The target is phosphoglycolate phosphatase from Paracoccaceae.

Target sequence: MAAIIFDLDGTLVDSVPDIHAAVTLMLADHQASPMDMSQVRSFIGNGVPALISKVMEARDEDPADAKRHAQLEATFMRHYTAAPAKLSQLFPGVRKALLKLQGAGHAMALCTNKPIIPARAMLASFELENLLPLVIGGDSLPVRKPDPAPLHAAARAMGADPVLYIGDSEVDAEAAERAAIPLMLFTQGYRKSPIAALTHSATFDHFDELPRLISRFADR

Starting binder sequence: MRLPLKRISREIYEAVVRLARRLREAGLISEEDEEKIVEILNQAKYVQELIIIGVFIEMLIERHRRQ

Predicted structure:
Amino acid sequence: MAAIIFDLDGTLVDSVPDIHAAVTLMLADHQASPMDMSQVRSFIGNGVPALISKVMEARDEDPADAKRHAQLEATFMRHYTAAPAKLSQLFPGVRKALLKLQGAGHAMALCTNKPIIPARAMLASFELENLLPLVIGGDSLPVRKPDPAPLHAAARAMGADPVLYIGDSEVDAEAAERAAIPLMLFTQGYRKSPIAALTHSATFDHFDELPRLISRFADR
Amino acid sequence: MRLPLKRISREIYEAVVRLARRLREAGLISEEDEEKIVEILNQAKYVQELIIIGVFIEMLIERHRRQ
């Protein structure tokens, strides 16, 4: 039995299409042309304020302009919260793996830099709420990943050992390393760096592999 | 998880709201921090999430002390 903490975007859910749609609507509201989906994908991982800063930088706007940043963030959040899971899909095998891990008696939680309201809405839309009842969103603490505090808070709330983290990106690897929690790195998400550049305890390409990986680490 | 997940009762909710108020009145957190605690509490569903709220409060108190 283990406490398993999951990232959301790029790990459980391919959420780029909905994030891209919300960025497109935000830009249209401000009389600006849309950005490529691949470019927006590269901005995902550090939370909404960082996403907005990167959009501003890509458009030659000053991300330190706090008033402008707040306007864009509010516009983005309005659009995104209205339709957070319309275009998104689970990565292959996710639901089956989560059901198998639950049946094996593991405690499971979500730790994401996505704000908690759209994170919960996304879980509900995929009927995952009962599998991942504990949720830490990007606004649940005063800091977010790669700070280790969100992972530590999740681990305390779950109260089970060992603690394992499942994520896909540089932010996840840094957070897990700083938290001293083993990372199982999903390779088909939004990572930009080579796998070898990220600290991790194991890798997997498809969620069908995950229950077996977890059982190896939980058997300690 | 050993204990069943239990939803936050109205009684517990109100106790946390009163705690946030008293922390602000004691000068341990700002008025904006009190509002943030209530906002996070409104998004919480389960008693286990009170641990996360406790961590949130601790971090707000520390940040306020450093200012």
């Amino acid at each position: 039995m283990a406490a398993i903490i999951f990232d959301l975007d790029g790990t459980l859910v391919d959420s780029v299409p909905d994030i891209h749609a919300a960025v497109t609507l935000m830009l249209a509201d401000h009389q600006a042309s849309p950005m490529d989906m691949s470019q927006v994908r590269s901005f995902i991982g550090n939370g909404v304020p960082a996403l907005i800063s990167k959009v501003m930088e890509a458009r030659d706007e000053d991300p330190a302009d706090a008033k402008r940043h707040a306007q864009l963030e509010a516009t983005f959040m309005r659009h995104y919260t209205a339709a957070p899971a319309k275009l998104s899909q689970l990565f292959p095998g996710v639901r089956k793996a989560l059901l198998k891990l639950q049946g094996a008696g593991h405690a499971m939680a979500l730790c994401t830099n996505k704000p908690i309201i759209p994170a919960r809405a996304m879980l509900a839309s995929f009927e995952l709420e009962n599998l991942l009842p504990l949720v830490i969103g990007g606004d649940s603490l005063p800091v977010r990943k790669p700070d280790p505090a969100p992972l530590h808070a999740a681990a305390r709330a779950m109260g089970a050992d060992p603690v394992l983290y499942i994520g896909d990106s540089e932010v996840d690897a840094e957070a897990a390393e700083r938290a001293a929690i083993p990372l199982m790195l999903f390779t088909q998400g939004y990572r930009k760096s080579p796998i070898a550049a990220l600290t991790h305890s194991a890798t997997f390409d498809h969620f069908d592999e995950l229950p077996r990986l977890i059982s190896r680490f939980a058997d300690r | 998880m050993r204990l069943p997940l239990k939803r936050i009762s109205r009684e517990i909710y109100e106790a946390v709201v009163r705690l946030a108020r008293r922390l602000r009145e004691a000068g341990l957190i700002s008025e904006e921090d009190e509002e943030k605690i209530v906002e996070i509490l409104n998004q919480a569903k389960y008693v286990q999430e009170l641990i996360i709220i406790g961590v949130f409060i601790e971090m707000l108190i520390e940040r306020h002390r450093r200012q």

All structures and outcomes described here were computed, and none was measured by experiment.

The first trial made the substitution Leu5Phe in a binder loop, where the leucine rested against Pro133 of the target. For the Leu5Phe variant, the predicted affinity held steady relative to the starting design. The phenylalanine lay against the same proline and found no additional partner, which suggests that either hydrophobic side chain could cover this spot. The starting design remained the current lead.

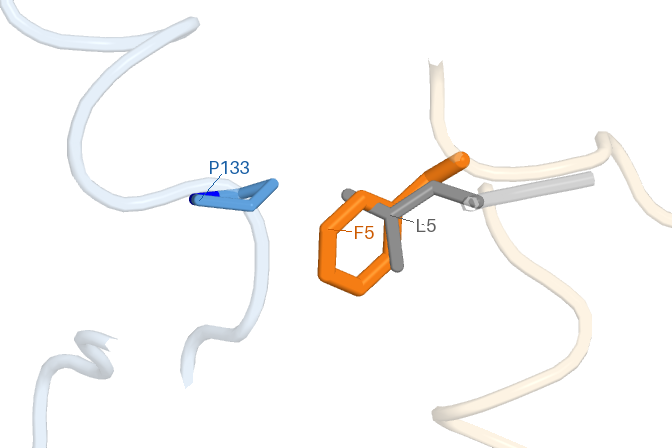
Leu5Phe beside target Pro133, with the old side chain in gray, the new one in orange and the target in blue. The close-ups each come from a single predicted structure, whose polar contacts are dashed; some don't hold up in repeat predictions, and the text doesn't count them.

The second trial combined Gln43Glu/Ile52Val/Phe56Lys. In the binder's second helix, Gln43 touched target Ile116 and Ile117 and made a backbone hydrogen bond with Arg120. In its third helix, Ile52 met target Leu134 and Ile136, and Phe56 met Leu141 and Pro142. The predicted outcome, with the current lead as the point of comparison, was a wash. Glu43 preserved the glutamine's contacts, while the shorter Val52 lost Leu134. Lys56 still lay along Leu141 and Pro142, and added hydrogen bonds to the target backbone at Asp139 and Ser140. The new polar contacts may have offset lost packing, but the effects could not be separated, and none of the substitutions was kept.

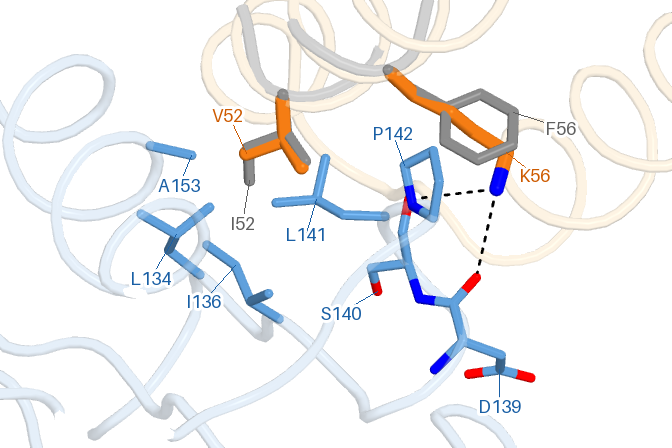
Ile52Val and Phe56Lys, with target Leu134, Ile136 and the stretch from Asp139 to Pro142.

Arg2Met/Glu49Asp/Arg63Leu came next. Binder Arg2, in a loop, had no stable partner, and Arg63 in the third helix only grazed target Pro142. Glu49, in the same helix, formed a salt bridge with target Arg120 and leaned on Leu134. In the model, the combination likely made the binder neither tighter nor looser than the current lead. Asp49 retained the salt bridge but gave up Leu134, which binder Gln48 now touched. Met2 brushed target His106 and Ala107, and Leu63 stayed marginal. With the charge pair preserved and the other changes at the periphery, little of consequence seemed to have moved. The lead was unchanged.

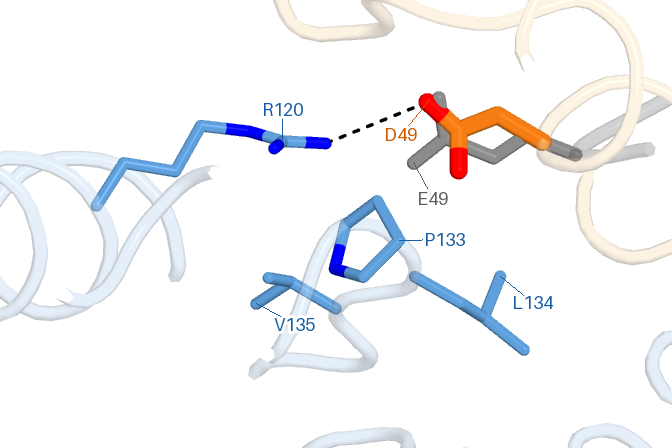
Glu49Asp, with target Arg120, Pro133, Leu134 and Val135.

The fourth trial introduced Tyr46Lys in the loop between the binder's second and third helices, where the tyrosine lay against target Pro133. From the prediction, it would seem that Tyr46Lys left affinity for the target lower. The lysine made only glancing contact with Pro133 and Glu129. Aromatic rings stack well on proline, and a flexible, charged chain was probably a poor replacement for that flat surface. Tyrosine was retained.

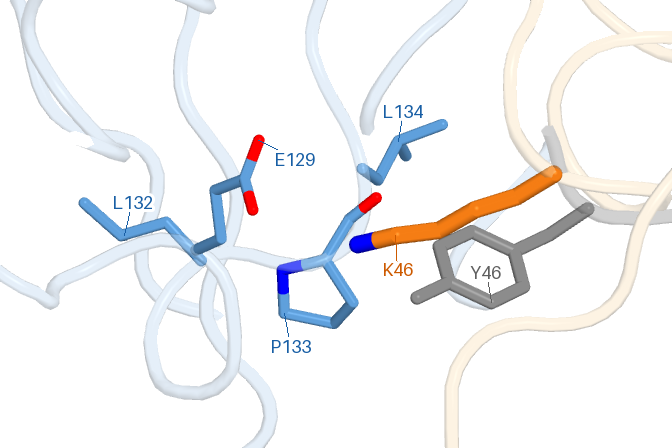
Tyr46Lys, with target Glu129, Leu132, Pro133 and Leu134.

Leu60Phe altered a residue of the binder's third helix that sat against target Pro142. The computed call for Leu60Phe was that binding was sharply down. The phenylalanine still touched Pro142, so the contacts did not explain the loss. One possibility is that a rigid ring fitted this space less well than a branched aliphatic chain. The substitution was discarded.

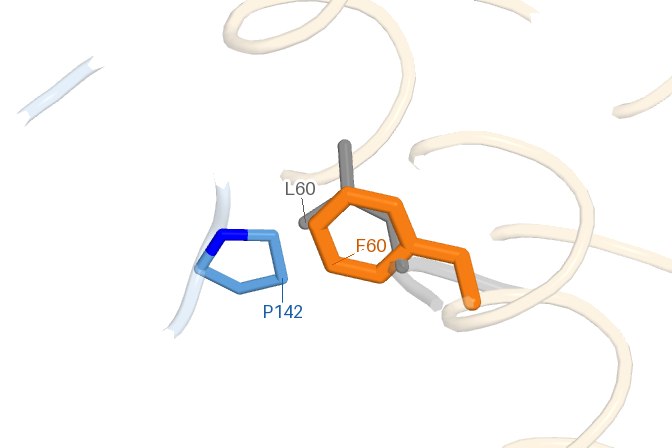
Leu60Phe beside target Pro142.

The sixth trial made Ile40Gln in the binder's second helix, where isoleucine rested on Ser140 in a target loop. For the Ile40Gln variant, the predicted affinity improved. Glutamine kept that contact and added hydrogen bonds to the backbone of target Asp139 and Ser140. Elsewhere, binder Gln43 lost touch with Ile116, and Lys45 no longer lay against Arg120. The likely reason for the gain was that an amide could satisfy exposed polar groups that a hydrocarbon could only cover. This variant became the current lead.

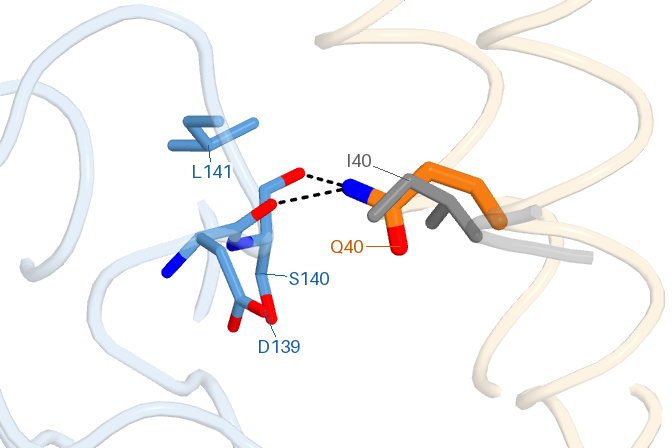
Ile40Gln, with target Asp139, Ser140 and Leu141.

Ala44Arg changed a residue in the loop after the binder's second helix that had no lasting contact with the target. The modelled outcome for Ala44Arg, set against the current lead, was a gain. The arginine reached across to hydrogen-bond with the backbone of target Val135 and with Ser140, and binder Gln43 recovered its contact with Ile116. The new positive charge lay close to target Arg120, but the hydrogen bonds apparently outweighed any repulsion. The current lead now carried Ile40Gln/Ala44Arg.

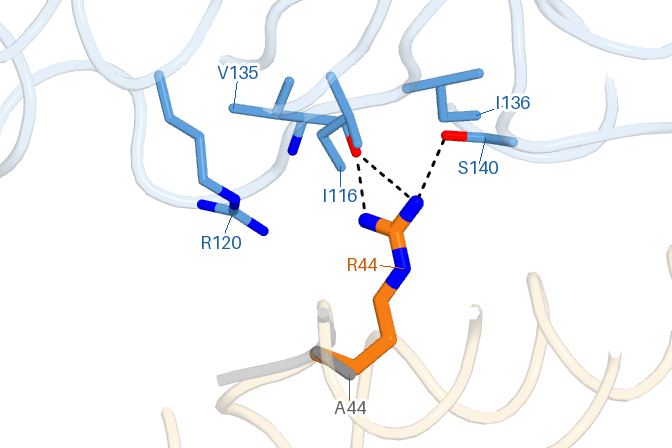
Ala44Arg, with target Ile116, Arg120, Val135, Ile136 and Ser140.

The eighth trial combined Leu5Phe/Lys6Arg/Ile51Tyr. Binder Leu5 touched target Pro133, its neighbor Lys6 had no regular partner, and Ile51 in the third helix lay against Arg156 and Ala157 of a target helix. According to the calculation, these substitutions likely made a looser binder than the current lead. Phe5 reached Leu134 as well as Pro133, Arg6 remained unengaged, and Tyr51 kept the isoleucine's partners, but binder Met59 lost target Ala149. Since Leu5Phe had been neutral earlier, the bulky tyrosine was a plausible cause, perhaps by shifting the third helix, although it was not tested alone. The set was not carried forward.

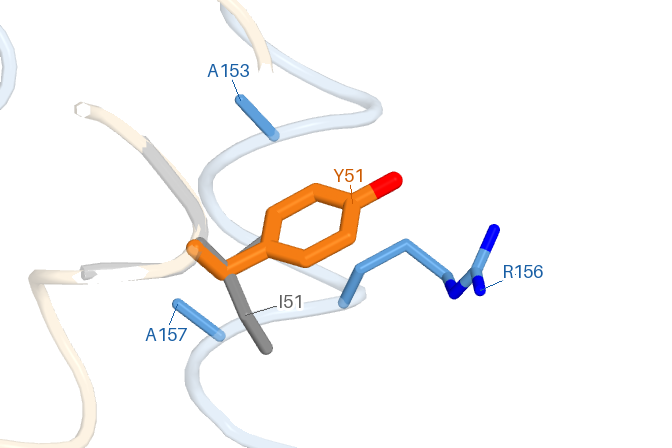
Ile51Tyr, with target Ala153, Arg156 and Ala157.

In Met1Lys/Glu49Asp/Ile52Leu, the substitutions fell on binder Met1, which skimmed the target's Met1 and Gly105; Glu49, which paired with Arg120 and touched Leu134; and Ile52, which in the current lead contacted Ile136. The prediction would suggest that this combination left affinity lower. Lys1 barely engaged the target, and Leu52 spread across Leu134, Ile136 and Ala153. Asp49, however, made no salt bridge this time and only brushed Leu134. Aspartate had reached Arg120 in the third trial, so the shorter acid may hold that pairing only in favorable surroundings. Its loss could account for the decline, and the lead stayed as it was.

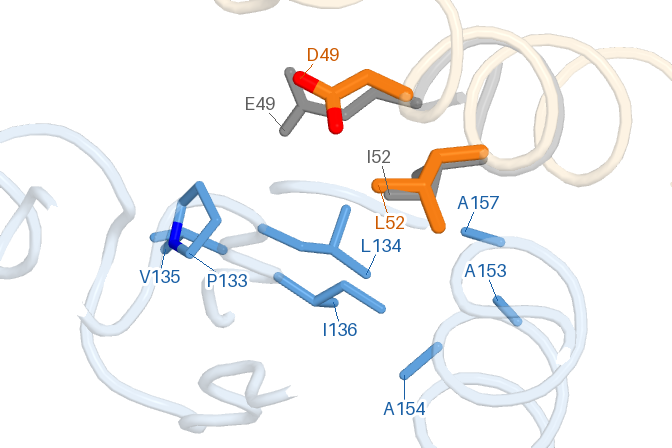
Ile52Leu and Glu49Asp, with target Pro133 to Ile136, Ala153, Ala154 and Ala157.

The tenth trial made Phe56Leu alone, replacing a ring in the binder's third helix that covered target Ser140, Leu141 and Pro142. The computed call was that binding was down by a wide margin. The variant could not be placed reliably on the target, so its contacts were unknown. With the surrounding residues as they stood, the smaller leucine may have left the fit against this loop too loose. Phenylalanine stayed in the current lead.

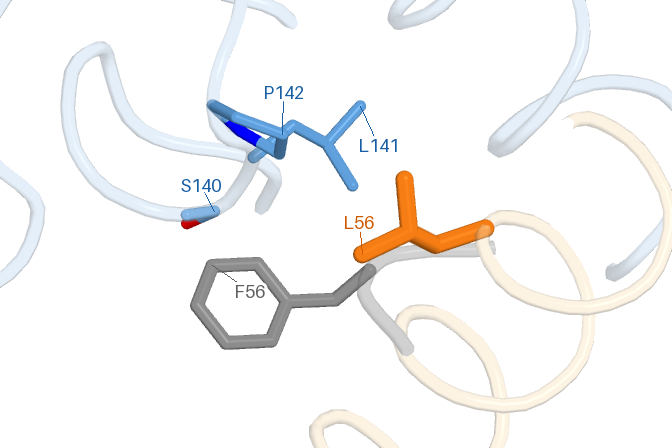
Phe56Leu, with target Ser140, Leu141 and Pro142.

Leu5Ala/Glu49Lys/Ile51Ala changed the binder residues that met target Pro133, Arg120 and Leu134, and Arg156 and Ala157, respectively. For this variant, the predicted affinity declined steeply. No dependable bound arrangement emerged. The alanines removed hydrophobic surface, and the lysine put a positive charge where an acid had faced Arg120. Any of these could have contributed, and all were dropped.

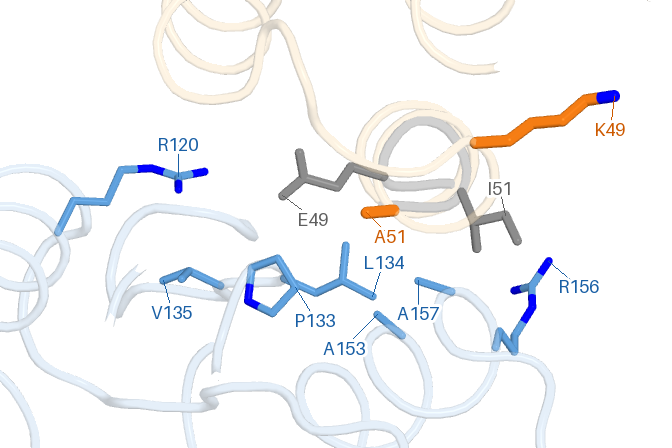
Glu49Lys and Ile51Ala, laid onto the earlier design's pose, with target Arg120, Pro133 to Val135, Ala153, Arg156 and Ala157.

The twelfth trial combined Glu39Phe/Val55Ala/Phe56Leu. Glu39, in the binder's second helix, had no steady partner. Val55 sat against target Leu141 and Ala153, and Phe56 lay over Ser140, Leu141 and Pro142. The predicted outcome, in comparison with the current lead, was a gain. Phe39 settled on target Ile116 and Ile117, Ala55 only lightly touched the valine's former partners, and Leu56 fitted against Leu141 and Pro142. Binder Gln40 also gained a hydrogen bond to Ser140 itself. Because Phe56Leu alone had fared so poorly, its effect evidently depended on the accompanying changes. The new hydrophobic contact at position 39 may have compensated, or the smaller residues at 55 and 56 may have let the helix seat differently. All three substitutions entered the current lead.

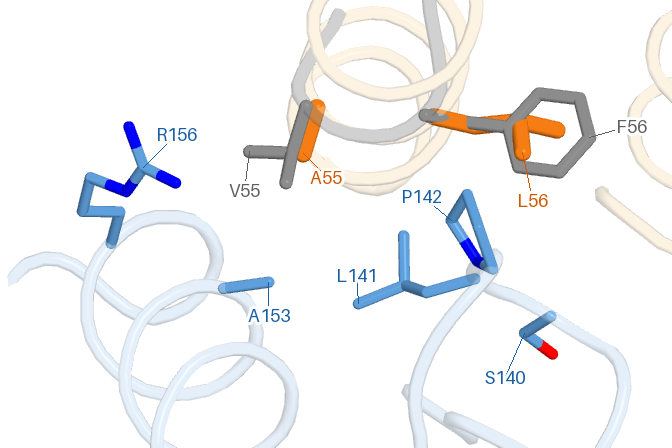
Phe56Leu and Val55Ala, with target Ser140, Leu141, Pro142, Ala153 and Arg156.

Glu49Met/Ile51Val/Met59Val lay entirely in the binder's third helix. Glu49 paired with target Arg120 and touched Leu134, Ile51 met Arg156 and Ala157, and Met59 extended across Pro142, Val143 and Ala149. In the model, the substitutions likely made a much looser binder than the current lead. The position of the variant on the target was too uncertain to assign contacts. Methionine could not form the salt bridge, and the valines had less reach than the residues they replaced, so several supports were probably weakened at once. The lead was retained.

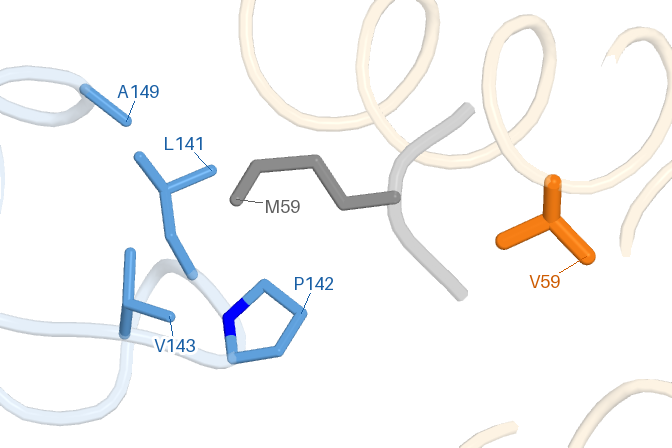
Met59Val, laid onto the earlier design's pose, with target Leu141, Pro142, Val143 and Ala149.

The fourteenth trial, Gln40Ile, restored the binder's original residue in place of a glutamine that hydrogen-bonded to the backbone of target Asp139 and to Ser140. It would seem that Gln40Ile left the predicted affinity far lower. Isoleucine still touched Ser140 but could make no side-chain hydrogen bonds. Binder Lys36 picked up the Asp139 backbone, apparently without making up the difference. Together with the sixth trial, this supported a polar role for position 40, and glutamine was kept.

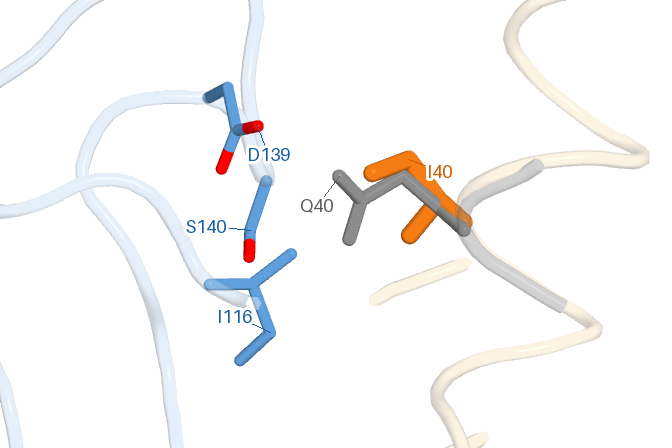
Gln40Ile, with target Ile116, Asp139 and Ser140.

Leu60Trp replaced the third-helix leucine that rested on target Pro142. Here the computed call was that binding was steeply down. Tryptophan maintained the contact with Pro142, which again left the loss unexplained. Its agreement with Leu60Phe suggested that the position accommodated aromatic bulk poorly, and the substitution was rejected.

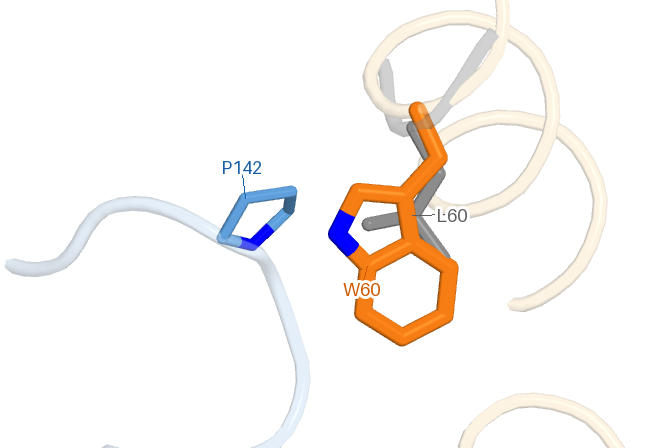
Leu60Trp beside target Pro142.

The best design overall came from the twelfth trial and carried Glu39Phe/Ile40Gln/Ala44Arg/Val55Ala/Phe56Leu. It was predicted to bind far better than the starting design, with a confidently modelled interface.

Final binder sequence: MRLPLKRISREIYEAVVRLARRLREAGLISEEDEEKIVFQLNQRKYVQELIIIGALIEMLIERHRRQ

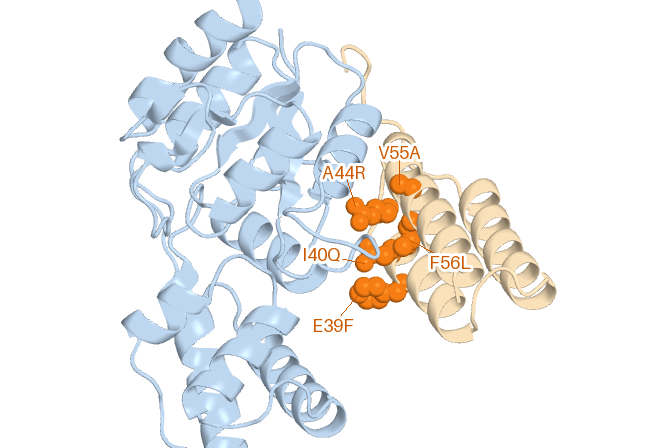
The whole final complex, with the target in pale blue, the binder in pale orange and the side chains that differ from the start as orange spheres.

For this target, the predictions favored hydrogen-bonding side chains framed by closely fitted hydrophobic ones. The clearest gains came from glutamine at binder position 40, facing target Asp139 and Ser140, and arginine at 44, reaching Val135 and Ser140. Glutamate at 49 was the most dependable partner for target Arg120. Around these, the favored design placed Tyr46 and Leu5 on target Pro133, Ile51 on Arg156 and Ala157, Ile52 on Ile136, and Leu56, Met59 and Leu60 around Pro142. Phe39, beside Gln43, covered the target helix at Ile116 and Ile117, although its benefit was seen only together with Ala55 and Leu56.

The predictions disfavored isoleucine at binder position 40, lysine at 46, aromatic rings at 60, and leucine at 56 without its accompanying substitutions. They also went against combinations that removed the acid at 49 while shortening nearby hydrophobic side chains.